The surface that the binder covers on the MarR family 2-MHQ and catechol resistance regulon transcriptional repressor is largely helical, with aliphatic and aromatic side chains set among lysines, glutamates and histidines. The binder is a 120-residue nanobody, and numbering is sequential along each chain. Every structure and every effect on binding described here comes from computational prediction, and none has been measured.

Target sequence: MRSEETQAETTGGEKITAAKLWLVLARASASVGTFIERSMGLKGFCLTDFMILEALLHKGPMTISAIGEKVLLASASMTSAIDRLEERKLVHRSLSAEDRRVRLVDLTCDGRRFIEDLFAQHVDDLENISTGISQEERKVLYVALKKIGFAAQAATPPLPGHGGKVT

Starting nanobody: DVQLVESGGGLVQAGGSLRLSCAASGFTYGPFAEYWGRQAPGKGREWVSDIIVDTNTTYYASSVKGRFTISRDNAKNTLYLQMNNLKPEDTALYYCVKELGLYPGGLDVWGQGTQVTVSS

The predicted pose of the binder on its target:
Amino acid sequence: MRSEETQAETTGGEKITAAKLWLVLARASASVGTFIERSMGLKGFCLTDFMILEALLHKGPMTISAIGEKVLLASASMTSAIDRLEERKLVHRSLSAEDRRVRLVDLTCDGRRFIEDLFAQHVDDLENISTGISQEERKVLYVALKKIGFAAQAATPPLPGHGGKVT
Amino acid sequence: DVQLVESGGGLVQAGGSLRLSCAASGFTYGPFAEYWGRQAPGKGREWVSDIIVDTNTTYYASSVKGRFTISRDNAKNTLYLQMNNLKPEDTALYYCVKELGLYPGGLDVWGQGTQVTVSS
């Protein structure tokens, strides 16, 4: 009796291990991510562009580095993204009133109107791919994802903090 | 800027009740969810309850379902957590969070928290 002959039947019940669940979650996230990127691409934008505009909408004018922290992007990528948005007249650079050596990025009037409309369209796009998921299924999924997200956060060791300094 | 201030914590005996409030000031555009979390001393953060602002749909962690009720007063821009049948295990710093952005990032706004202590 060898491994290929063991436990071939699955009588008794469904068994979904944590590893299997993680795989399905990762694949679903990747597929939805591709949909989002393609949908933004058809509108002439990438997801990074959307996140920058959203950050400015909620937080107001910020330096490029501050925006990068909000959208979790390296500053080199941020500069080219801001240049692209400025070329489209959706954002502009100005000097800080508090320190004229500091450059702030802010939405233009057109940029604010644009992100408000884009936000609503994007929410609709996400609903359209989600019509096959019942409200009961959404409720179960929402709770399960909150649980695993918080459990992972609680189990993650603290970063080796800067309180430890280089030395 | 949006600011969140929690209140209503305190010392209560097991079996008792408390009502927490989280008052928000400022305007938010496109809020998606507001939630309560808690953190017991020396432990990681734990999710407690969410409310979806548009629909008032509520969700609860299994450890509090049936005992806690989340609600929102839109006119006062205030989030509530009614906590009944409190247990010593509910002792924690309770904080509210407002999720502003559609995607993960640093756009969430956090309150400072209000302490709840449940004695046996």
């Amino acid at each position: 009796m060898r491994s290929e002959e063991t436990q071939a039947e699955t009588t008794g019940g469904e068994k979904i291990t944590a590893a299997k669940l993680w795989l399905v979650l990762a694949r679903a996230s990747a597929s939805v991510g591709t949909f989002i990127e393609r949908s933004m691409g058809l509108k002439g934008f990438c997801l990074t562009d959307f996140m920058i505009l959203e950050a400015l909408l909620h937080k107001g004018p910020m330096t490029i580095s501050a925006i990068g922290e909000k959208v979790l992007l390296a500053s080199a990528s941020m500069t080219s993204a801001i240049d692209r948005l400025e070329e489209r007249k959706l954002v502009h650079r100005s000097l800080s009133a508090e320190d004229r050596r500091v450059r702030l990025v802010d939405l233009t009037c057109d940029g604010r109107r644009f992100i408000e409309d884009l936000f609503a369209q994007h929410v609709d796009d996400l609903e359209n791919i989600s019509t096959g998921i019942s409200q009961e299924e959404r409720k179960v999924l929402y709770v399960a994802l909150k649980k695993i997200g918080f459990a992972a956060q609680a189990a993650t060791p603290p970063l080796p903090g800067h309180g430890g300094k280089v030395t | 800027d949006v600011q969140l201030v929690e209140s209503g914590g305190g010392l209560v005996q097991a079996g008792g009740s408390l009502r927490l409030s989280c008052a928000a000031s400022g305007f938010t555009y496109g809020p998606f969810a507001e939630y309560w979390g808690r953190q017991a001393p020396g432990k990681g953060r734990e999710w407690v309850s969410d409310i979806i602002v548009d629909t008032n749909t509520t969700y609860y962690a299994s450890s509090v379902k049936g005992r806690f009720t989340i609600s929102r007063d839109n006119a006062k821009n205030t989030l509530y957590l009614q906590m009944n049948n409190l247990k010593p295990e509910d002792t924690a710093l309770y904080y509210c969070v407002k999720e502003l952005g559609l995607y993960p990032g640093g756009l969430d706004v956090w309150g400072q928290g209000t302490q709840v202590t449940v004695s046996s």

Each variant is built on and compared with the reference, the best design so far, which at first is the starting nanobody.

The first mutation, L107V, shortens a CDR3 leucine that lies against target E54, A55, K59 and K70. In this variant, the binder's predicted hold on the target is essentially unchanged. The valine keeps only the packing with A55 but adds a backbone hydrogen bond to K59, while binder Y103 loses touch with target M51. Gain and loss may roughly cancel, and the mutation is not retained.

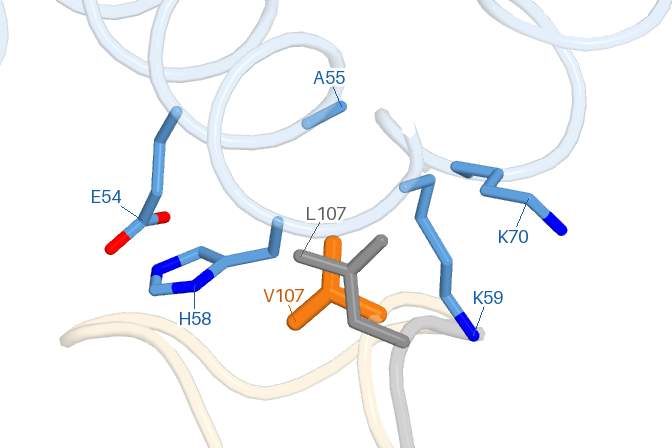
L107V, with the old side chain in gray, the new one in orange and target E54, A55, H58, K59 and K70 in blue. In every panel, a dashed line is a polar contact in that particular model; only those that persist from model to model count as bonds in the text.

Consider A33V in CDR1 together with P104A and G105W in CDR3, where the original residues only graze target Y142, M51 and K70, respectively. Relative to the reference, predicted affinity is raised. V33 and W105 remain marginal, but A104 rests against target M51 and V71, and the backbones of binder A104 and Y103 now hydrogen-bond to target E54. Removing the proline, which lacks an amide hydrogen, is a plausible cause, although this variant cannot separate the three mutations. All three enter the new reference.

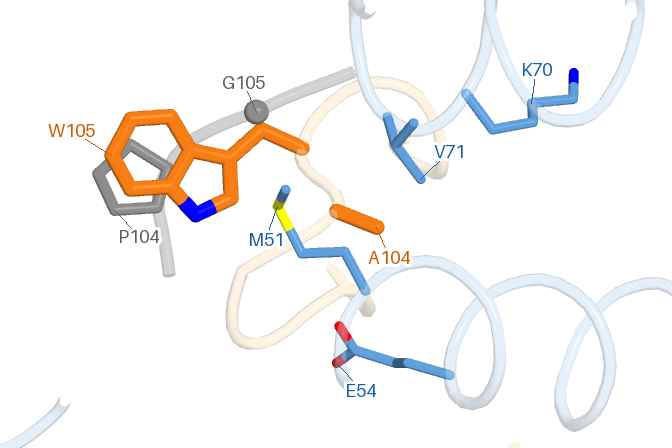
P104A and G105W beside target M51, E54, K70 and V71, with the old binder laid onto the new pose.

A104P reverts only the alanine that contacts target M51, E54 and V71. Grafting it onto the reference loosens the modelled grip on the target. The proline makes no lasting contact, and the backbone bond from binder Y103 to E54 disappears, as do the contacts of binder D1 with target K59 and binder R45 with target F150. This suggests that the loop needs an unblocked backbone to engage E54, and A104 stays.

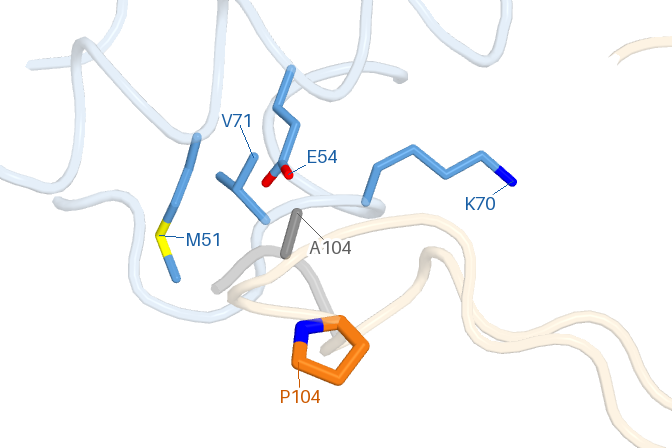
A104P with target M51, E54, K70 and V71.

Y35D replaces a CDR1 tyrosine that leans on target F150. The mutation is predicted to be unfavorable for binding. D35 and binder E99 both form salt bridges with target K146, but the contact from position 35 to F150 is gone. Ion pairs are costly to desolvate and apparently do not repay the lost aromatic packing, so Y35 is kept.

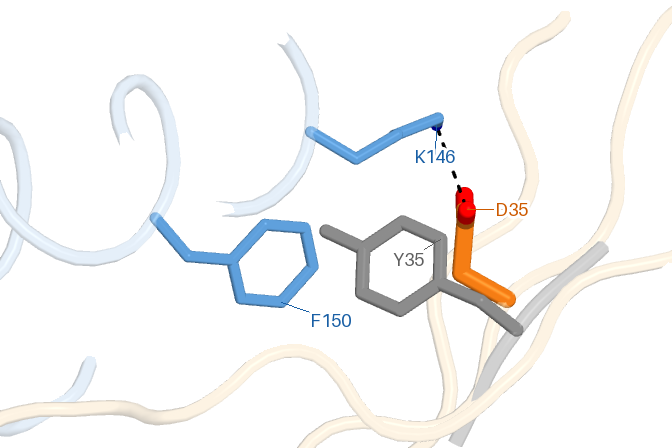
Y35D near target K146 and F150.

The next variant combines V33Q, D50Y and L100H. V33 skims target Y142 and K146, D50 in CDR2 hydrogen-bonds to Y142 and pairs with the charge of K146, and L100 in CDR3 holds target H58 by packing and a backbone hydrogen bond. Their net computed effect is to reduce binding. Q33 takes over the bond to Y142 and Y50 lies against K146 and F150, but H100 hardly reaches H58, and binder W47 parts from target V143 and K146. Any of these losses, or that of the D50 salt bridge, could be responsible. The reference stands.

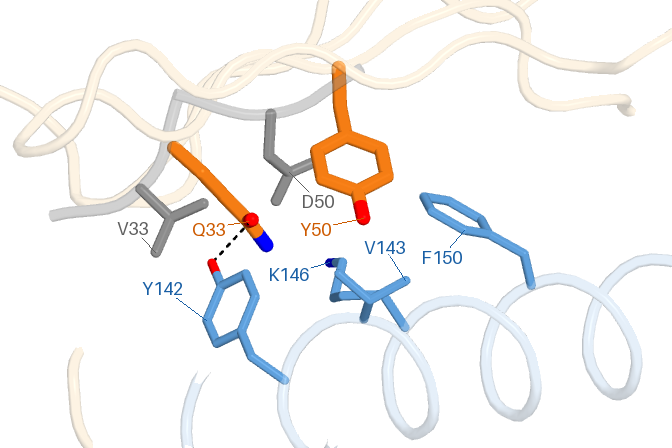
D50Y and V33Q among target Y142, V143, K146 and F150.

G30R, at a CDR1 glycine that brushes target F119, is next paired with L107V, whose leucine now touches target E54, A55, H58, K59 and K70. In this variant, the binder's predicted hold is stronger. R30 finds no stable partner, whereas V107 keeps all the leucine's packing except with E54 and adds a backbone hydrogen bond to K59. Binder A104 now packs against E54. Because L107V was neutral earlier, the gain may reflect a better fit of valine in the altered CDR3, an indirect effect of R30, or both. Both mutations are carried forward.

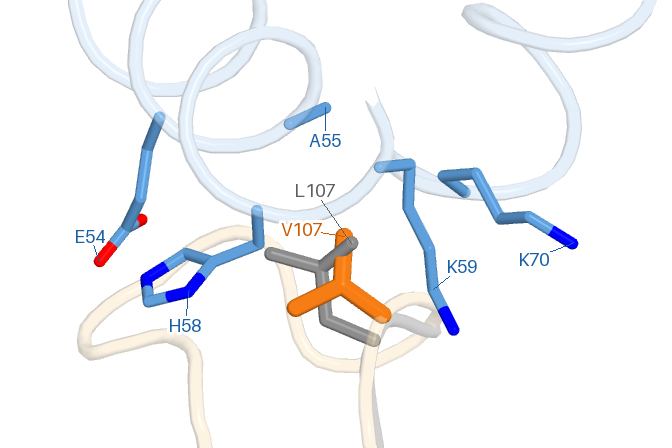
L107V against target E54, A55, H58, K59 and K70.

Consider now D50Y with Y59L, both in CDR2. The aspartate bonds to target Y142 and K146, and the tyrosine spans target K139, Y142 and V143. Relative to the reference, computed affinity is lowered. Y50 touches Y142 and K146 without the polar bonds, L59 reaches only V143, and binder W47 loses K146. Both lost charge pairing and reduced coverage of this helix may contribute, and neither mutation is kept.

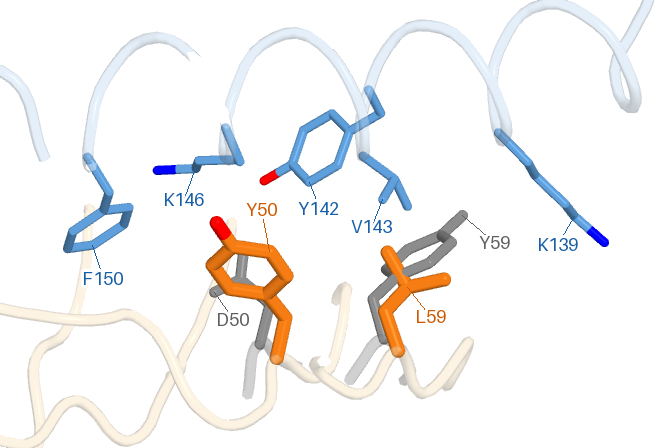
D50Y and Y59L with target K139, Y142, V143, K146 and F150.

A104P is then tested on the current reference, in which the alanine packs against target M51 and E54 and bonds to E54 through its backbone. Introducing it greatly loosens the predicted grip. Proline again has no steady partner, binder Y103 loses both M51 and its backbone bond to E54, and binder V107 loses its bond to target K59. The ring seems to disturb the seating of the surrounding loop, and the alanine remains.

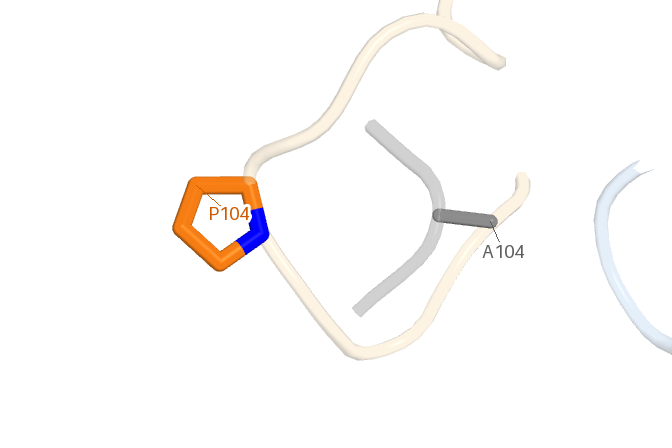
A104P, with the old binder laid onto the new pose and no target residue close enough to be drawn.

D50W changes, on its own, the aspartate bonded to target Y142 and K146. It is unfavorable for modelled binding. The indole covers Y142, V143 and K146 but makes neither polar bond, while binder W47 loses V143 and binder Y59 loses target K139. Together with the D50Y variants, this suggests that a small acidic group suits the site better than aromatic bulk. D50 is retained.

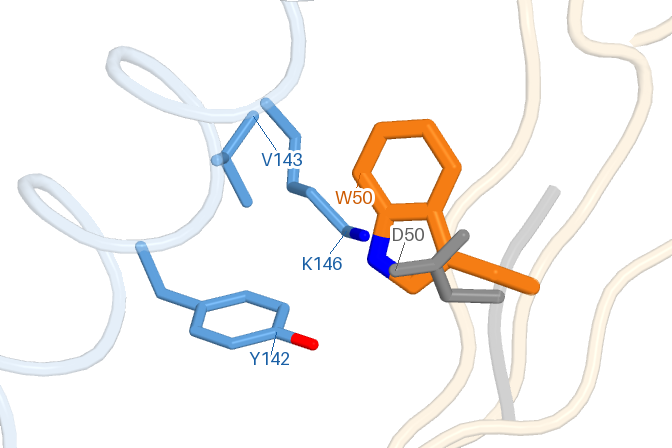
D50W beside target Y142, V143 and K146.

Y103F removes the hydroxyl from a CDR3 tyrosine that sits among target I36, L47, F50, M51 and H122, hydrogen-bonding to H122 and, through its backbone, to E54. What this small change does is reduce predicted binding sharply. The phenylalanine stays in the hydrophobic pocket, keeps the E54 bond and reaches target M40, but loses M51 and all contact with H122. The hydroxyl probably anchors the ring by satisfying the histidine, and the reference keeps its tyrosine.

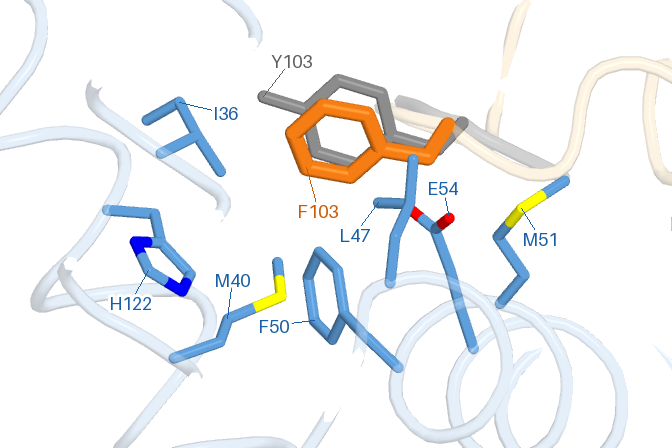
Y103F among target I36, M40, L47, F50, M51, E54 and H122.

Y29Q, G106S and V109T are made together. Y29 in CDR1 rests on target L57, while in CDR3 G106 shares a backbone-to-backbone hydrogen bond with target K70 and V109 grazes target K59. In this variant, the binder's expected hold is much weaker. Q29 touches L57 and H58, S106 bonds to the K70 backbone and T109 bonds to K59, while binder W47 and A104 lose their packing with target V143 and E54, respectively. These contacts do not readily explain so large a drop or single out a mutation, and all three are discarded.

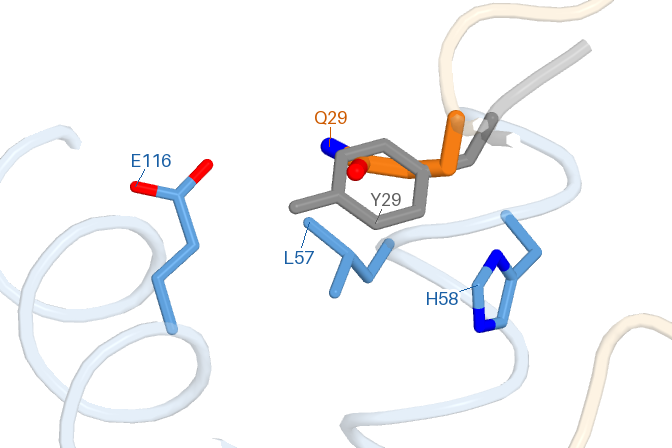
Y29Q near target L57, H58 and E116.

Consider E99L, at a CDR3 glutamate that only just reaches target K146. Relative to the reference, predicted affinity is raised. The leucine makes no persistent contact with the target, so contacts do not account for the gain. E99 paired with K146 only in variants that fared worse, and one possibility is that removing its charge leaves that lysine to binder D50. This variant becomes the reference.

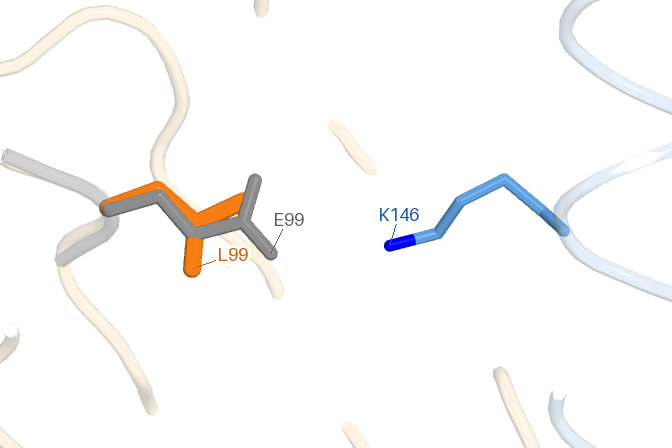
E99L with target K146.

F32V shrinks the CDR1 phenylalanine that meets target F119. Grafting it onto the reference loosens the computed grip. The valine has no steady contact, and although binder P31 moves against F119, binder Y29 loses a hydrogen bond to target R112 and binder W47 loses target V143 and K147. Valine is probably too short to replace the contact between the rings, so F32 stays.

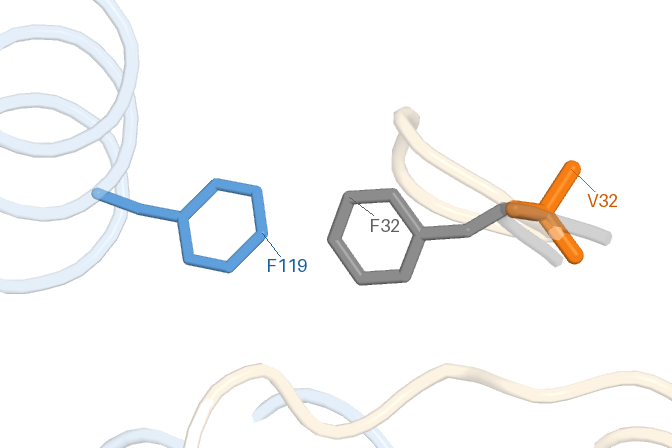
F32V beside target F119.

Y35V returns to the tyrosine that lies on target F150. The mutation is predicted to be strongly unfavorable for binding. V35 misses F150 and scarcely touches K146, while binder W47 loses target V143 and K147 and binder D50 no longer packs against K146. Since both aspartate and valine fall short here, the large ring likely serves to reach F150, and it may also support its neighbors. The reference is unchanged.

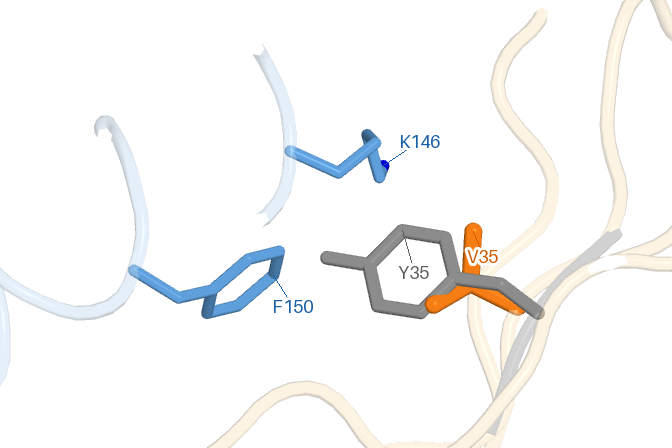
Y35V with target K146 and F150.

Y103K and G106Y together replace the tyrosine in the pocket around target F50 and H122 and the glycine bonded to the backbone of target K70. Their effect is to reduce predicted binding severely. The binder cannot be placed reliably, so no new contacts can be described. A charge in a hydrophobic pocket and a bulky ring at a close backbone contact are both plausible causes, and neither mutation is adopted.

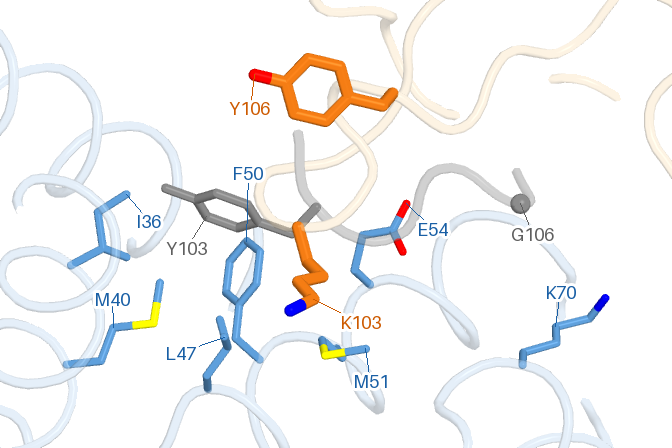
Y103K and G106Y with target I36, M40, L47, F50, M51, E54 and K70.

The best design overall is the reference established by E99L, carrying G30R, A33V, E99L, P104A, G105W and L107V. Its predicted binding is far better than that of the starting nanobody, and its interface is modelled with confidence.

Final nanobody: DVQLVESGGGLVQAGGSLRLSCAASGFTYRPFVEYWGRQAPGKGREWVSDIIVDTNTTYYASSVKGRFTISRDNAKNTLYLQMNNLKPEDTALYYCVKLLGLYAWGVDVWGQGTQVTVSS

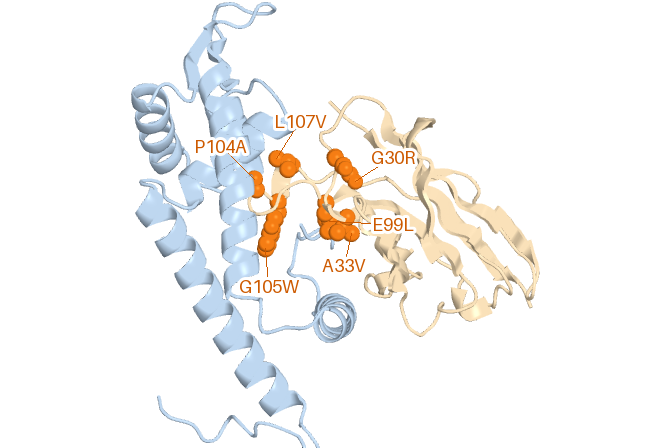
The final complex, with the target in pale blue, the binder in pale orange and the side chains that differ from the start as orange spheres.

Against this target, the predictions favor a CDR3 with tyrosine at position 103, its ring among target I36, M40, L47, F50 and M51 and its hydroxyl bonded to H122. The surrounding binder backbone hydrogen-bonds to target E54, H58, K59 and K70, an arrangement suited by alanine at 104 and compatible with leucine at 100, glycine at 106 and valine at 107. Elsewhere they favor aromatic side chains at binder positions 32 and 35, facing target F119 and F150, and aspartate at 50 for target Y142 and K146, with binder W47 and Y59 covering the same helix. Leucine is preferred to glutamate at 99, though it makes no steady contact. The predictions argue against proline at 104, loss of the hydroxyl at 103, small side chains at 32 or 35, and aromatic bulk at 50, even when such changes bring new contacts of their own.